# Designing a minibinder against AcuB

The target is the acetoin utilization protein AcuB from Gammaproteobacteria, possibly just one domain of it.

Target sequence: MHVANIMTKKVHTVAPEDCLSTLNDIFLNVTYRHLLVEKHGRLVGVISDRDTLKHLSPFIGQQLERKEDRNQLNLKVSDIMSTRLITVDPETLIDSASILLLENNISCLPVIKGDMKIDGILSWKDILQYHVYGEDKLQALS

Starting binder: SDFDYFSADDFDEELKELFEILESKVEKAKKDKGGKSSKKSKFSSRSLKIVMQFLEKMMKFLQ

Modelled complex:
């Protein structure tokens, strides 16, 4: 069983020049915790809601907000994204991808074709769903 | 690393349900290795070890 069989294929991407305020608005309105950063059709970074939150002042949008607080929202995705990427290809075995997640203490893997083209994203939730439901579906058919 | 591995904030109700179901499957697989059962384990030894390591890490982030 390969990563392509269980991965999330619809991946929301952002640009390196997008502002942190744009990411904050996105993460407030969705349930997923990671965004892939794409430039010219190629993966260039990964950013999480936690990376975004680490750079936000608790005073943003409040009466005590300072100009320095507002300037943090003007930071760009490229200023805080992860550029040391750990990726897999669509034919990577699920167990191999699971080991990569464990060994590197990360929660998701971008799935990449040639020239860093994004094919999907694999999360621990996708892996858990596979282990819980994949074999049960096979048993129901036999 | 810029990635957090897991935290309590990442744990939604659906992931909790999946975790509980999978924990039960892992316990059944452990019994199949240690005793006689009418059902075969659905995990290879490698897959079982990997899943157990993941579950142990998840339990440390849950309260």
């Amino acid at each position: 069983m390969h990563v392509a069989n269980i991965m999330t294929k619809k991946v929301h991407t952002v640009a390196p020049e997008d502002c942190l305020s744009t990411l904050n608005d996105i993460f407030l309105n969705v349930t997923y915790r990671h965004l892939l950063v794409e430039k010219h059709g190629r993966l260039v970074g990964v950013i999480s809601d936690r990376d975004t939150l680490k750079h936000l002042s608790p005073f943003i949008g409040q009466q005590l907000e300072r100009k320095e607080d507002r300037n943090q929202l003007n930071l760009k995705v490229s200023d805080i994204m992860s550029t040391r990427l750990i990726t897999v290809d669509p034919e990577t075995l699920i167990d191999s991808a699971s080991i990569l997640l464990l060994e590197n203490n990360i929660s998701c893997l971008p799935v990449i074709k040639g020239d860093m083209k994004i094919d999907g994203i694999l999360s621990w939730k996708d892996i858990l769903q596979y282990h819980v439901y994949g074999e049960d579906k096979l048993q129901a058919l036999s | 690393s810029d990635f957090d591995y897991f935290s309590a904030d990442d744990f939604d109700e659906e992931l909790k349900e999946l975790f509980e179901i999978l924990e039960s499957k892992v316990e059944k697989a452990k019994k199949d290795k240690g005793g006689k059962s009418s059902k075969k384990s659905k995990f290879s030894s490698r897959s079982l070890k990997i899943v157990m390591q993941f579950l142990e890490k998840m339990m440390k982030f849950l309260q």

Every structure and binding effect described here comes from computer prediction, not laboratory measurement.

## The opening loop and its neighbors

In the starting binder, our first reference, D4 meets target R50 and K54, F43 rests on target H131, and K57 hydrogen-bonds to target L102 and N105. Do D to Q at position 4, F to M at 43 and K to M at 57 damage the interface?

No, binding likely holds, and the reference stays. Binder M57 lies against target L102 and W124, perhaps offsetting the lost polar bonds, while the other two make only glancing contact.

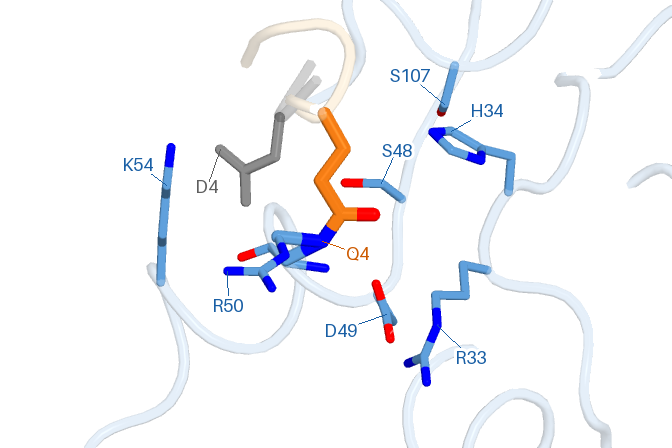
D to Q at position 4 near target R50 and K54, with the old side chain gray, the new one orange and the target blue. Throughout, dashed lines are the polar contacts of just the one model drawn; the text goes by what most predictions agree on, which may be fewer bonds.

Binder F6 leans on target W124, the backbone of binder D9 bonds to target R33, and binder K25 touches target V132. With F to M at position 6, D to E at 9 and K to Q at 25, does the variant or the reference bind more tightly?

The variant, by a wide predicted margin, so all three carry forward. Binder M6 keeps W124, adds target S107 and pairs backbones with target N105. Position 9 keeps its bond, and 25 only grazes the target. A better-seated loop may explain the gain, though no substitution is isolated.

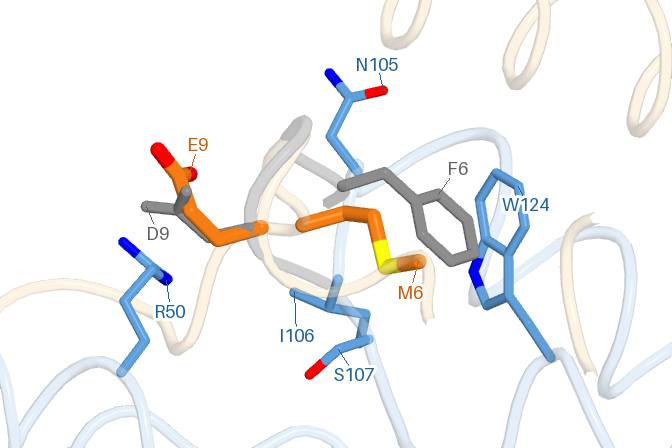
F to M at position 6 and D to E at 9 near target R50, N105 and W124, with the old binder overlaid on the new pose.

## The hydrophobic face of the helices

In the second helix, binder F54 covers target S98, L102, W124, I127 and L128. Suppose someone claims that F to M at position 54 makes a better binder. Do you agree?

Yes, it is predicted to bind better and becomes the reference. Methionine retains only L102, W124 and I127, but binder S47 regains a bond to target D95. A flexible side chain may let the helix settle better than a rigid ring does.

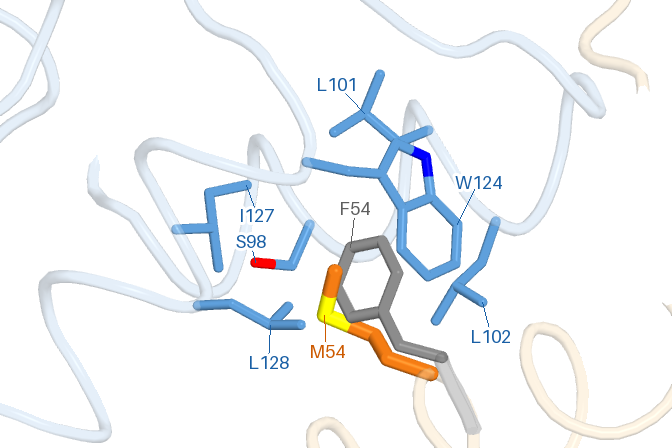
F to M at position 54 beside target L102, W124 and I127.

In the first helix, binder L18 contacts target L128, Q129, V132 and Y133. Is T in place of L at position 18 enhancing, neutral or detrimental?

Strongly detrimental, in the prediction. Threonine no longer reaches Y133, and being shorter and more polar, it probably covers this greasy patch poorly.

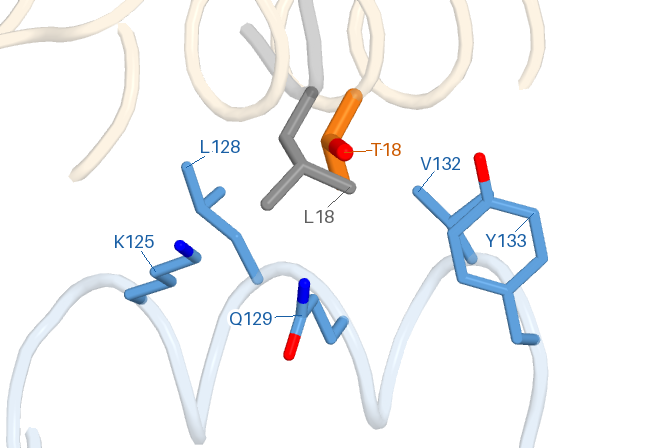
L to T at position 18 facing target L128, V132 and Y133.

Binder M58 sits against target W124 and L128. What is your call on M to E at position 58: keep, cut or indifferent?

Cut; predicted binding worsens sharply, and the binder cannot be placed reliably. Burying a charge against two hydrophobic residues is the likely cost.

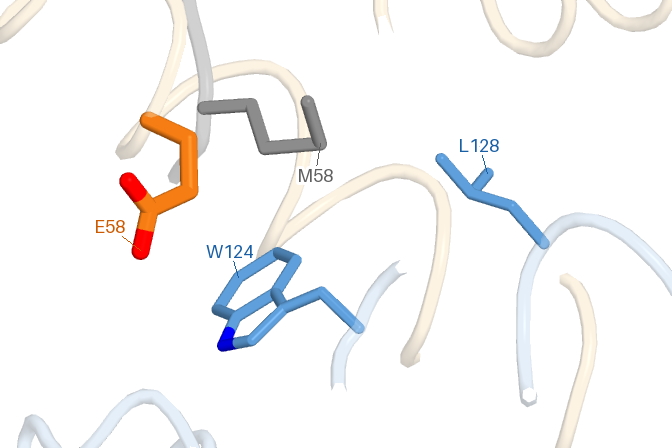
M to E at position 58 beside target W124 and L128.

Binder L18, I21 and L22 surround target V132, with L22 also reaching target L128 and H131. Would L to I at position 18, I to V at 21 and L to R at 22 change binding?

Yes, it is predicted to be much weaker, with no dependable pose. Altered branching, a shorter side chain and a new charge could each disrupt this cluster.

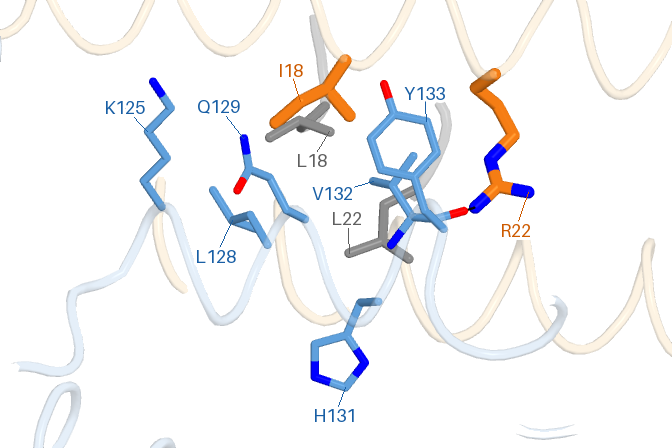
L to I at position 18 and L to R at 22 near target L128, H131 and V132.

Binder L18 fills its patch, S47 bonds to target D95, and K57 contacts target L102, W124 and N105. Do L to F at position 18, S to H at 47 and K to Y at 57 harm the interface?

Yes, binding likely suffers badly, and the pose is uncertain. Three new rings may crowd the surface, but no contacts are available to confirm this.

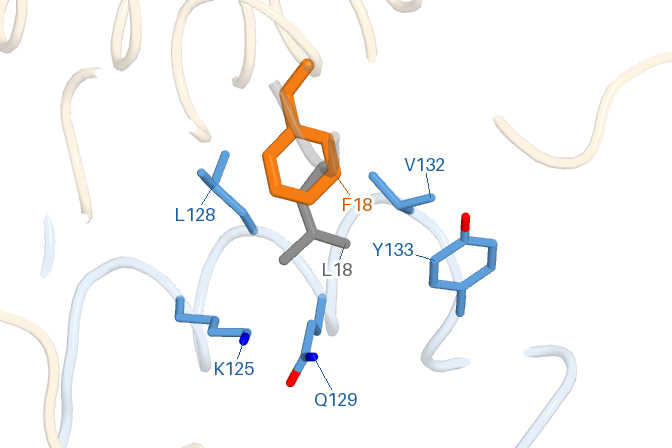
L to F at position 18 near target L128, Q129 and Y133.

## The polar rim

Binder Y5 touches target R50 and N105, D12 forms a salt bridge with target K125, and K57 bonds to target N105. Which binds more tightly, the reference or a variant with Y to W at position 5, D to N at 12 and K to L at 57?

The reference is predicted to, by far. Tryptophan merely brushes target S107, and the other two hold no stable contact. Losing the polar links probably contributes.

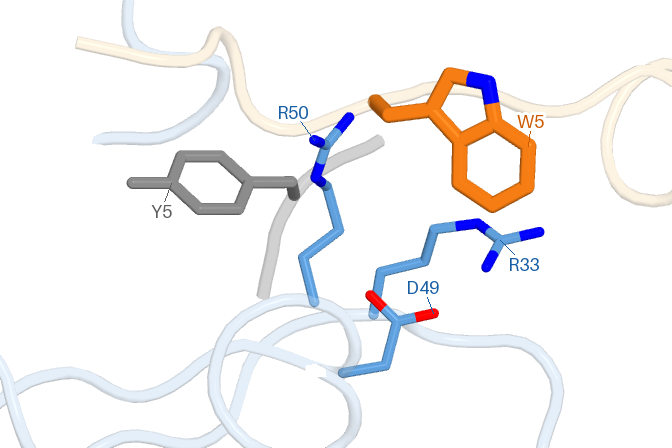
Y to W at position 5 near target R33 and R50, with the old binder overlaid on the new pose.

Binder S47 hydrogen-bonds to target D95. Would you agree that S to T at position 47 improves the binder?

No, predicted binding is about equal, so serine stays. Threonine makes the same bond, suggesting that the hydroxyl is what counts.

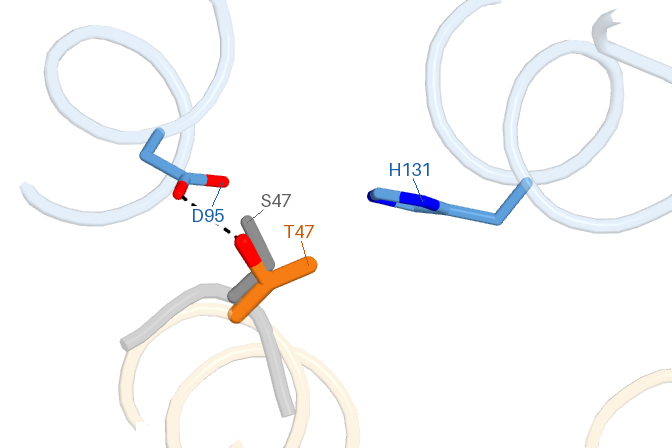
S to T at position 47 near target D95 and H131.

## Around target W124 and L128

Binder Y5 meets target R50 and N105, L15 lies on target K125 and L128, and M54 contacts target L102, W124 and I127. How would you classify Y to E at position 5, L to D at 15 and M to F at 54?

Detrimental, by prediction. Glutamate makes little contact, and aspartate gains a salt bridge to K125 but gives up L128. Phenylalanine trades I127 for L128 and undoes an earlier gain, which may account for some of the loss.

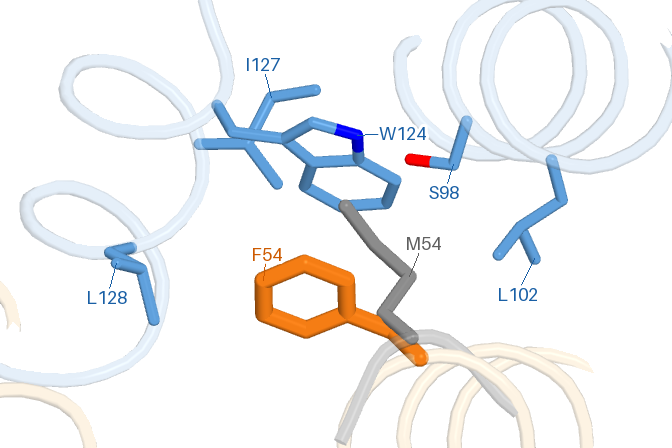
M to F at position 54 among target L102, W124 and L128.

Binder L15 and M54 lie on the hydrophobic face, while K42 bonds to the backbone of target H131 and V132. Keep or cut L to Y at position 15, K to T at 42 and M to Q at 54?

Cut; modelled binding falls steeply. Tyrosine adds contact with target W124, but threonine loses both bonds and glutamine scarcely reaches target L102. Binder positions 6, 57 and 58 also leave W124, suggesting wider loosening.

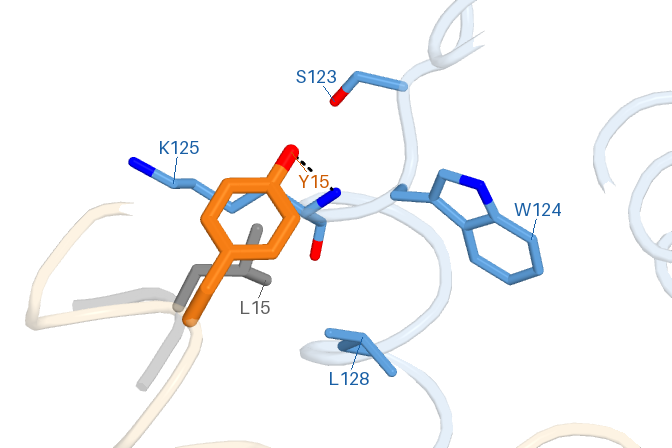
L to Y at position 15 beside target W124, K125 and L128.

Binder S7 bonds to target R50, while L18 and I21 share target V132. Would S to N at position 7, L to A at 18 and I to M at 21 alter binding?

Yes, it is expected to weaken greatly. Methionine keeps V132, but asparagine loses the bond and alanine reaches only target L128, probably leaving a gap.

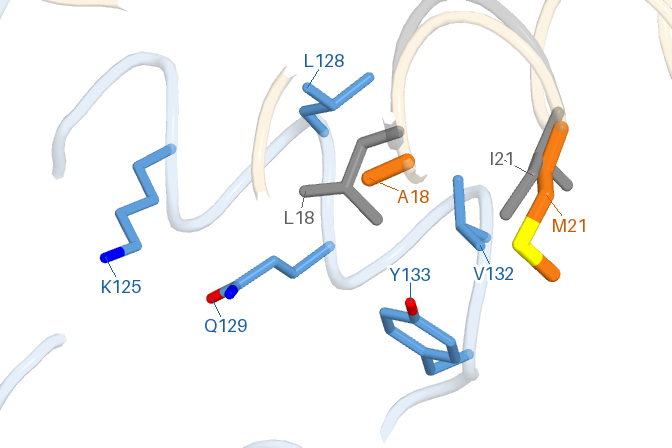
L to A at position 18 and I to M at 21 near target L128 and V132.

Binder L15 and L22 both touch target L128, and M54 reaches target I127. Do L to I at position 15, L to A at 22 and M to F at 54 damage the interface?

Yes, and the predicted loss is large. Isoleucine leaves L128, alanine only skims it, and phenylalanine misses I127. Thinner hydrophobic coverage is the plausible cause.

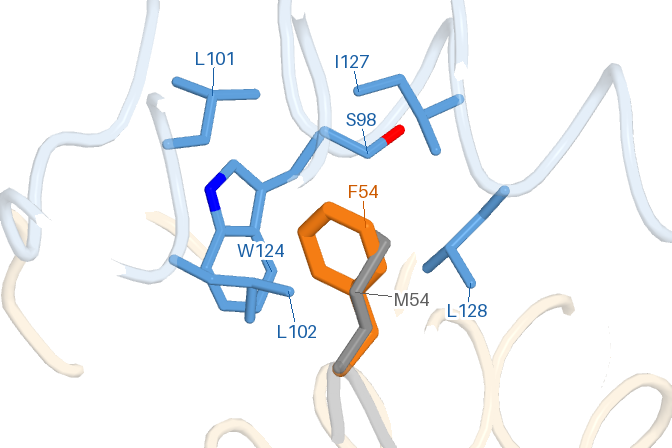
M to F at position 54 near target L102, W124 and I127.

## The loops and the helix edges

Binder F3 rests on target R84 and I86, and the backbone of Y5 bonds to target R50. Binder D4 pairs with that arginine but sits near the like charge of target D51. With F to A at position 3, D to M at 4 and Y to E at 5, which binds more tightly, variant or reference?

The variant is predicted to, and it becomes the reference. Binder M4 nestles among target V46, L85, I86 and I106 and pairs backbones with target S107. The backbone of binder A3 bonds to target H34, R50 and S82, and position 5 keeps its bond. The loop apparently reseats, burying methionine and relieving repulsion, though the credit cannot be divided.

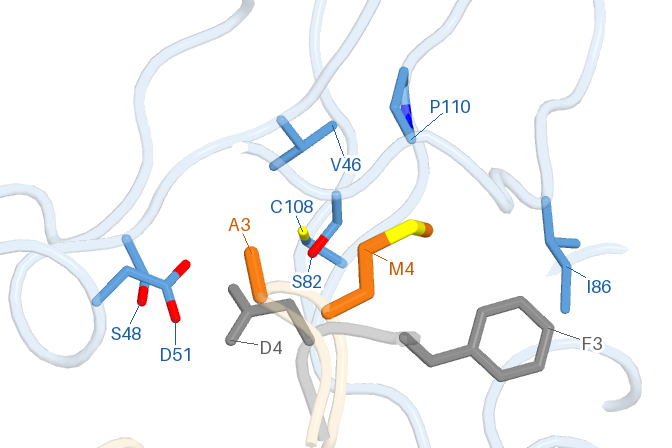
F to A at position 3 and D to M at 4 near target V46, D51 and I86.

Binder E9 contacts target R33, and L18 and I21 lie on target V132. Do you agree that E to D at position 9, L to P at 18 and I to A at 21 make a better binder?

No, it is predicted to bind worse. Aspartate switches to target R50 and alanine keeps V132, but proline barely reaches the target and may distort the helix. Binder D10 and D12 also lose their salt bridges.

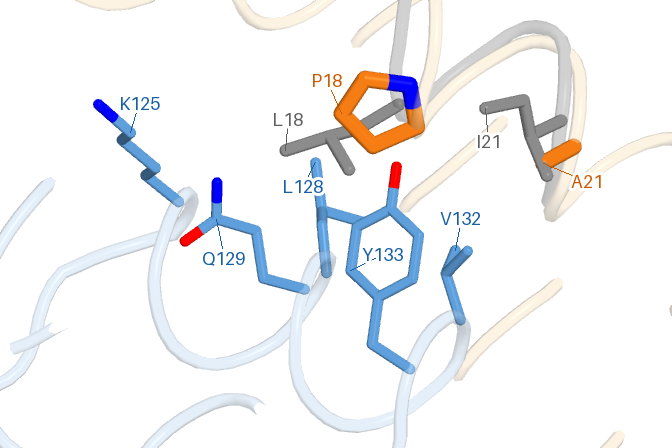
L to P at position 18 and I to A at 21 near target V132 and Y133.

Binder S7 bonds to target R50, K42 to the target backbone at H131 and V132, and S47 to target D95. Are S to W at position 7, K to T at 42 and S to R at 47 enhancing, neutral or detrimental?

Detrimental, as modelled. Tryptophan only leans on R50, threonine disengages, and arginine turns to H131. Its new hydrogen bond there apparently cannot repay those lost.

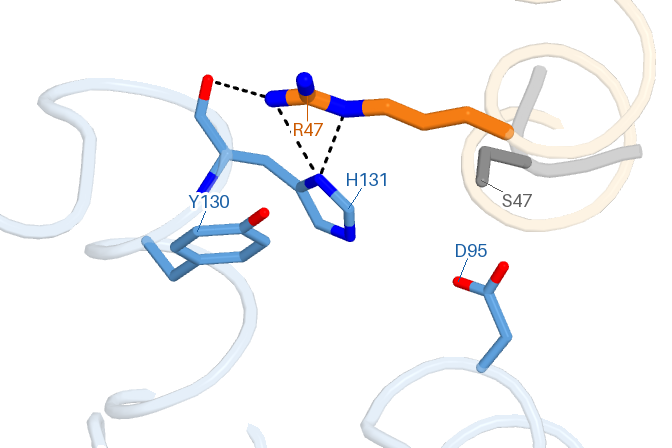
S to R at position 47 near target D95 and H131.

Binder V51 touches target H131. Keep, cut or indifferent on V to L at position 51?

Indifferent; predicted binding is flat, and valine stays. Leucine meets the same histidine, so its extra carbon seems to add little.

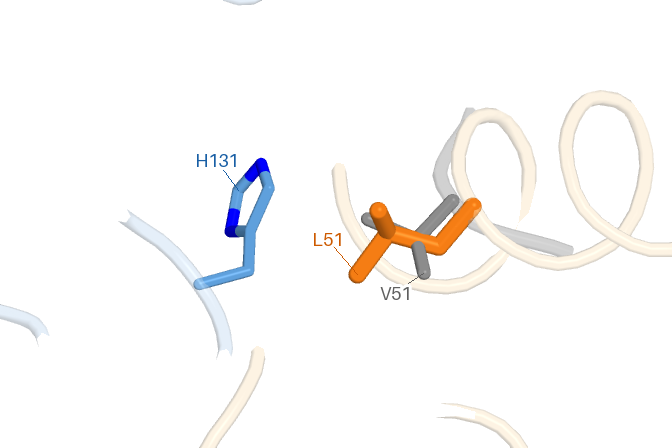
V to L at position 51 beside target H131.

Binder E9 bonds to target R33, Q25 to the backbone of target V132, and V51 touches target H131. Would E to I at position 9, Q to Y at 25 and V to I at 51 change binding?

Yes, it is predicted to be far weaker. Position 51 keeps H131, but position 9 shifts to target R50 and tyrosine rests on V132 without bonding. Removing an acid near two arginines may contribute.

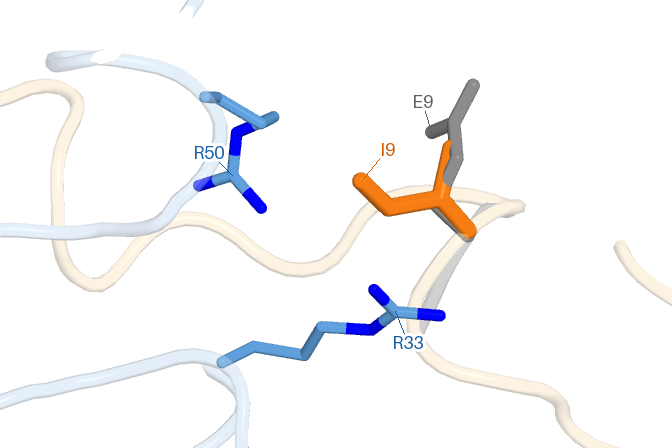
E to I at position 9 near target R33 and R50.

## What the target wants

The best design, predicted with a confident interface to bind far better than the start, is: SDAMEMSAEDFDEELKELFEILESQVEKAKKDKGGKSSKKSKFSSRSLKIVMQMLEKMMKFLQ

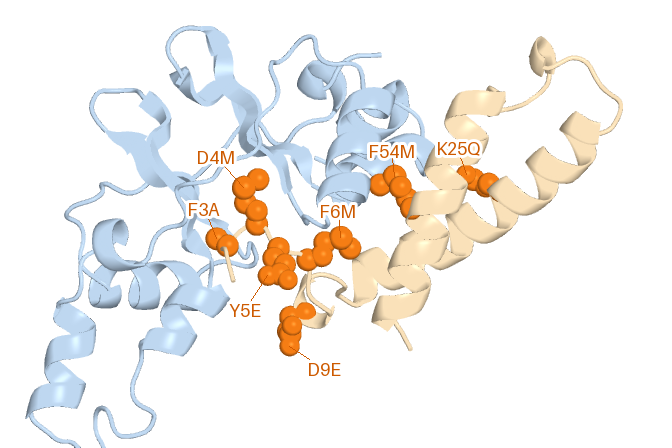
The whole complex, with the target pale blue, the binder pale orange and the changed side chains as orange spheres.

The predictions favor hydrophobic coverage of target W124, L128 and V132, supplied by binder L15, L18, I21, L22, M54 and M58. Single substitutions give the firmest evidence: leucine over threonine at 18, methionine over phenylalanine at 54, and methionine over glutamate at 58. Every variant that replaces L18 fares worse.

In the opening loop, they favor alanine at 3 and methionines at 4 and 6, with backbone bonds to target N105 and S107, though these arrive in groups. Around the rim, the favored design places acids at binder positions 9, 10, 12 and 14 near target R33, R50 and K125, and hydrogen-bonding side chains at 7, 25, 42, 47 and 57. Serine or threonine suits 47, and valine or leucine suits 51.

The predictions argue against shrinking or charging the hydrophobic face, and against trading the rim's polar links for bulk.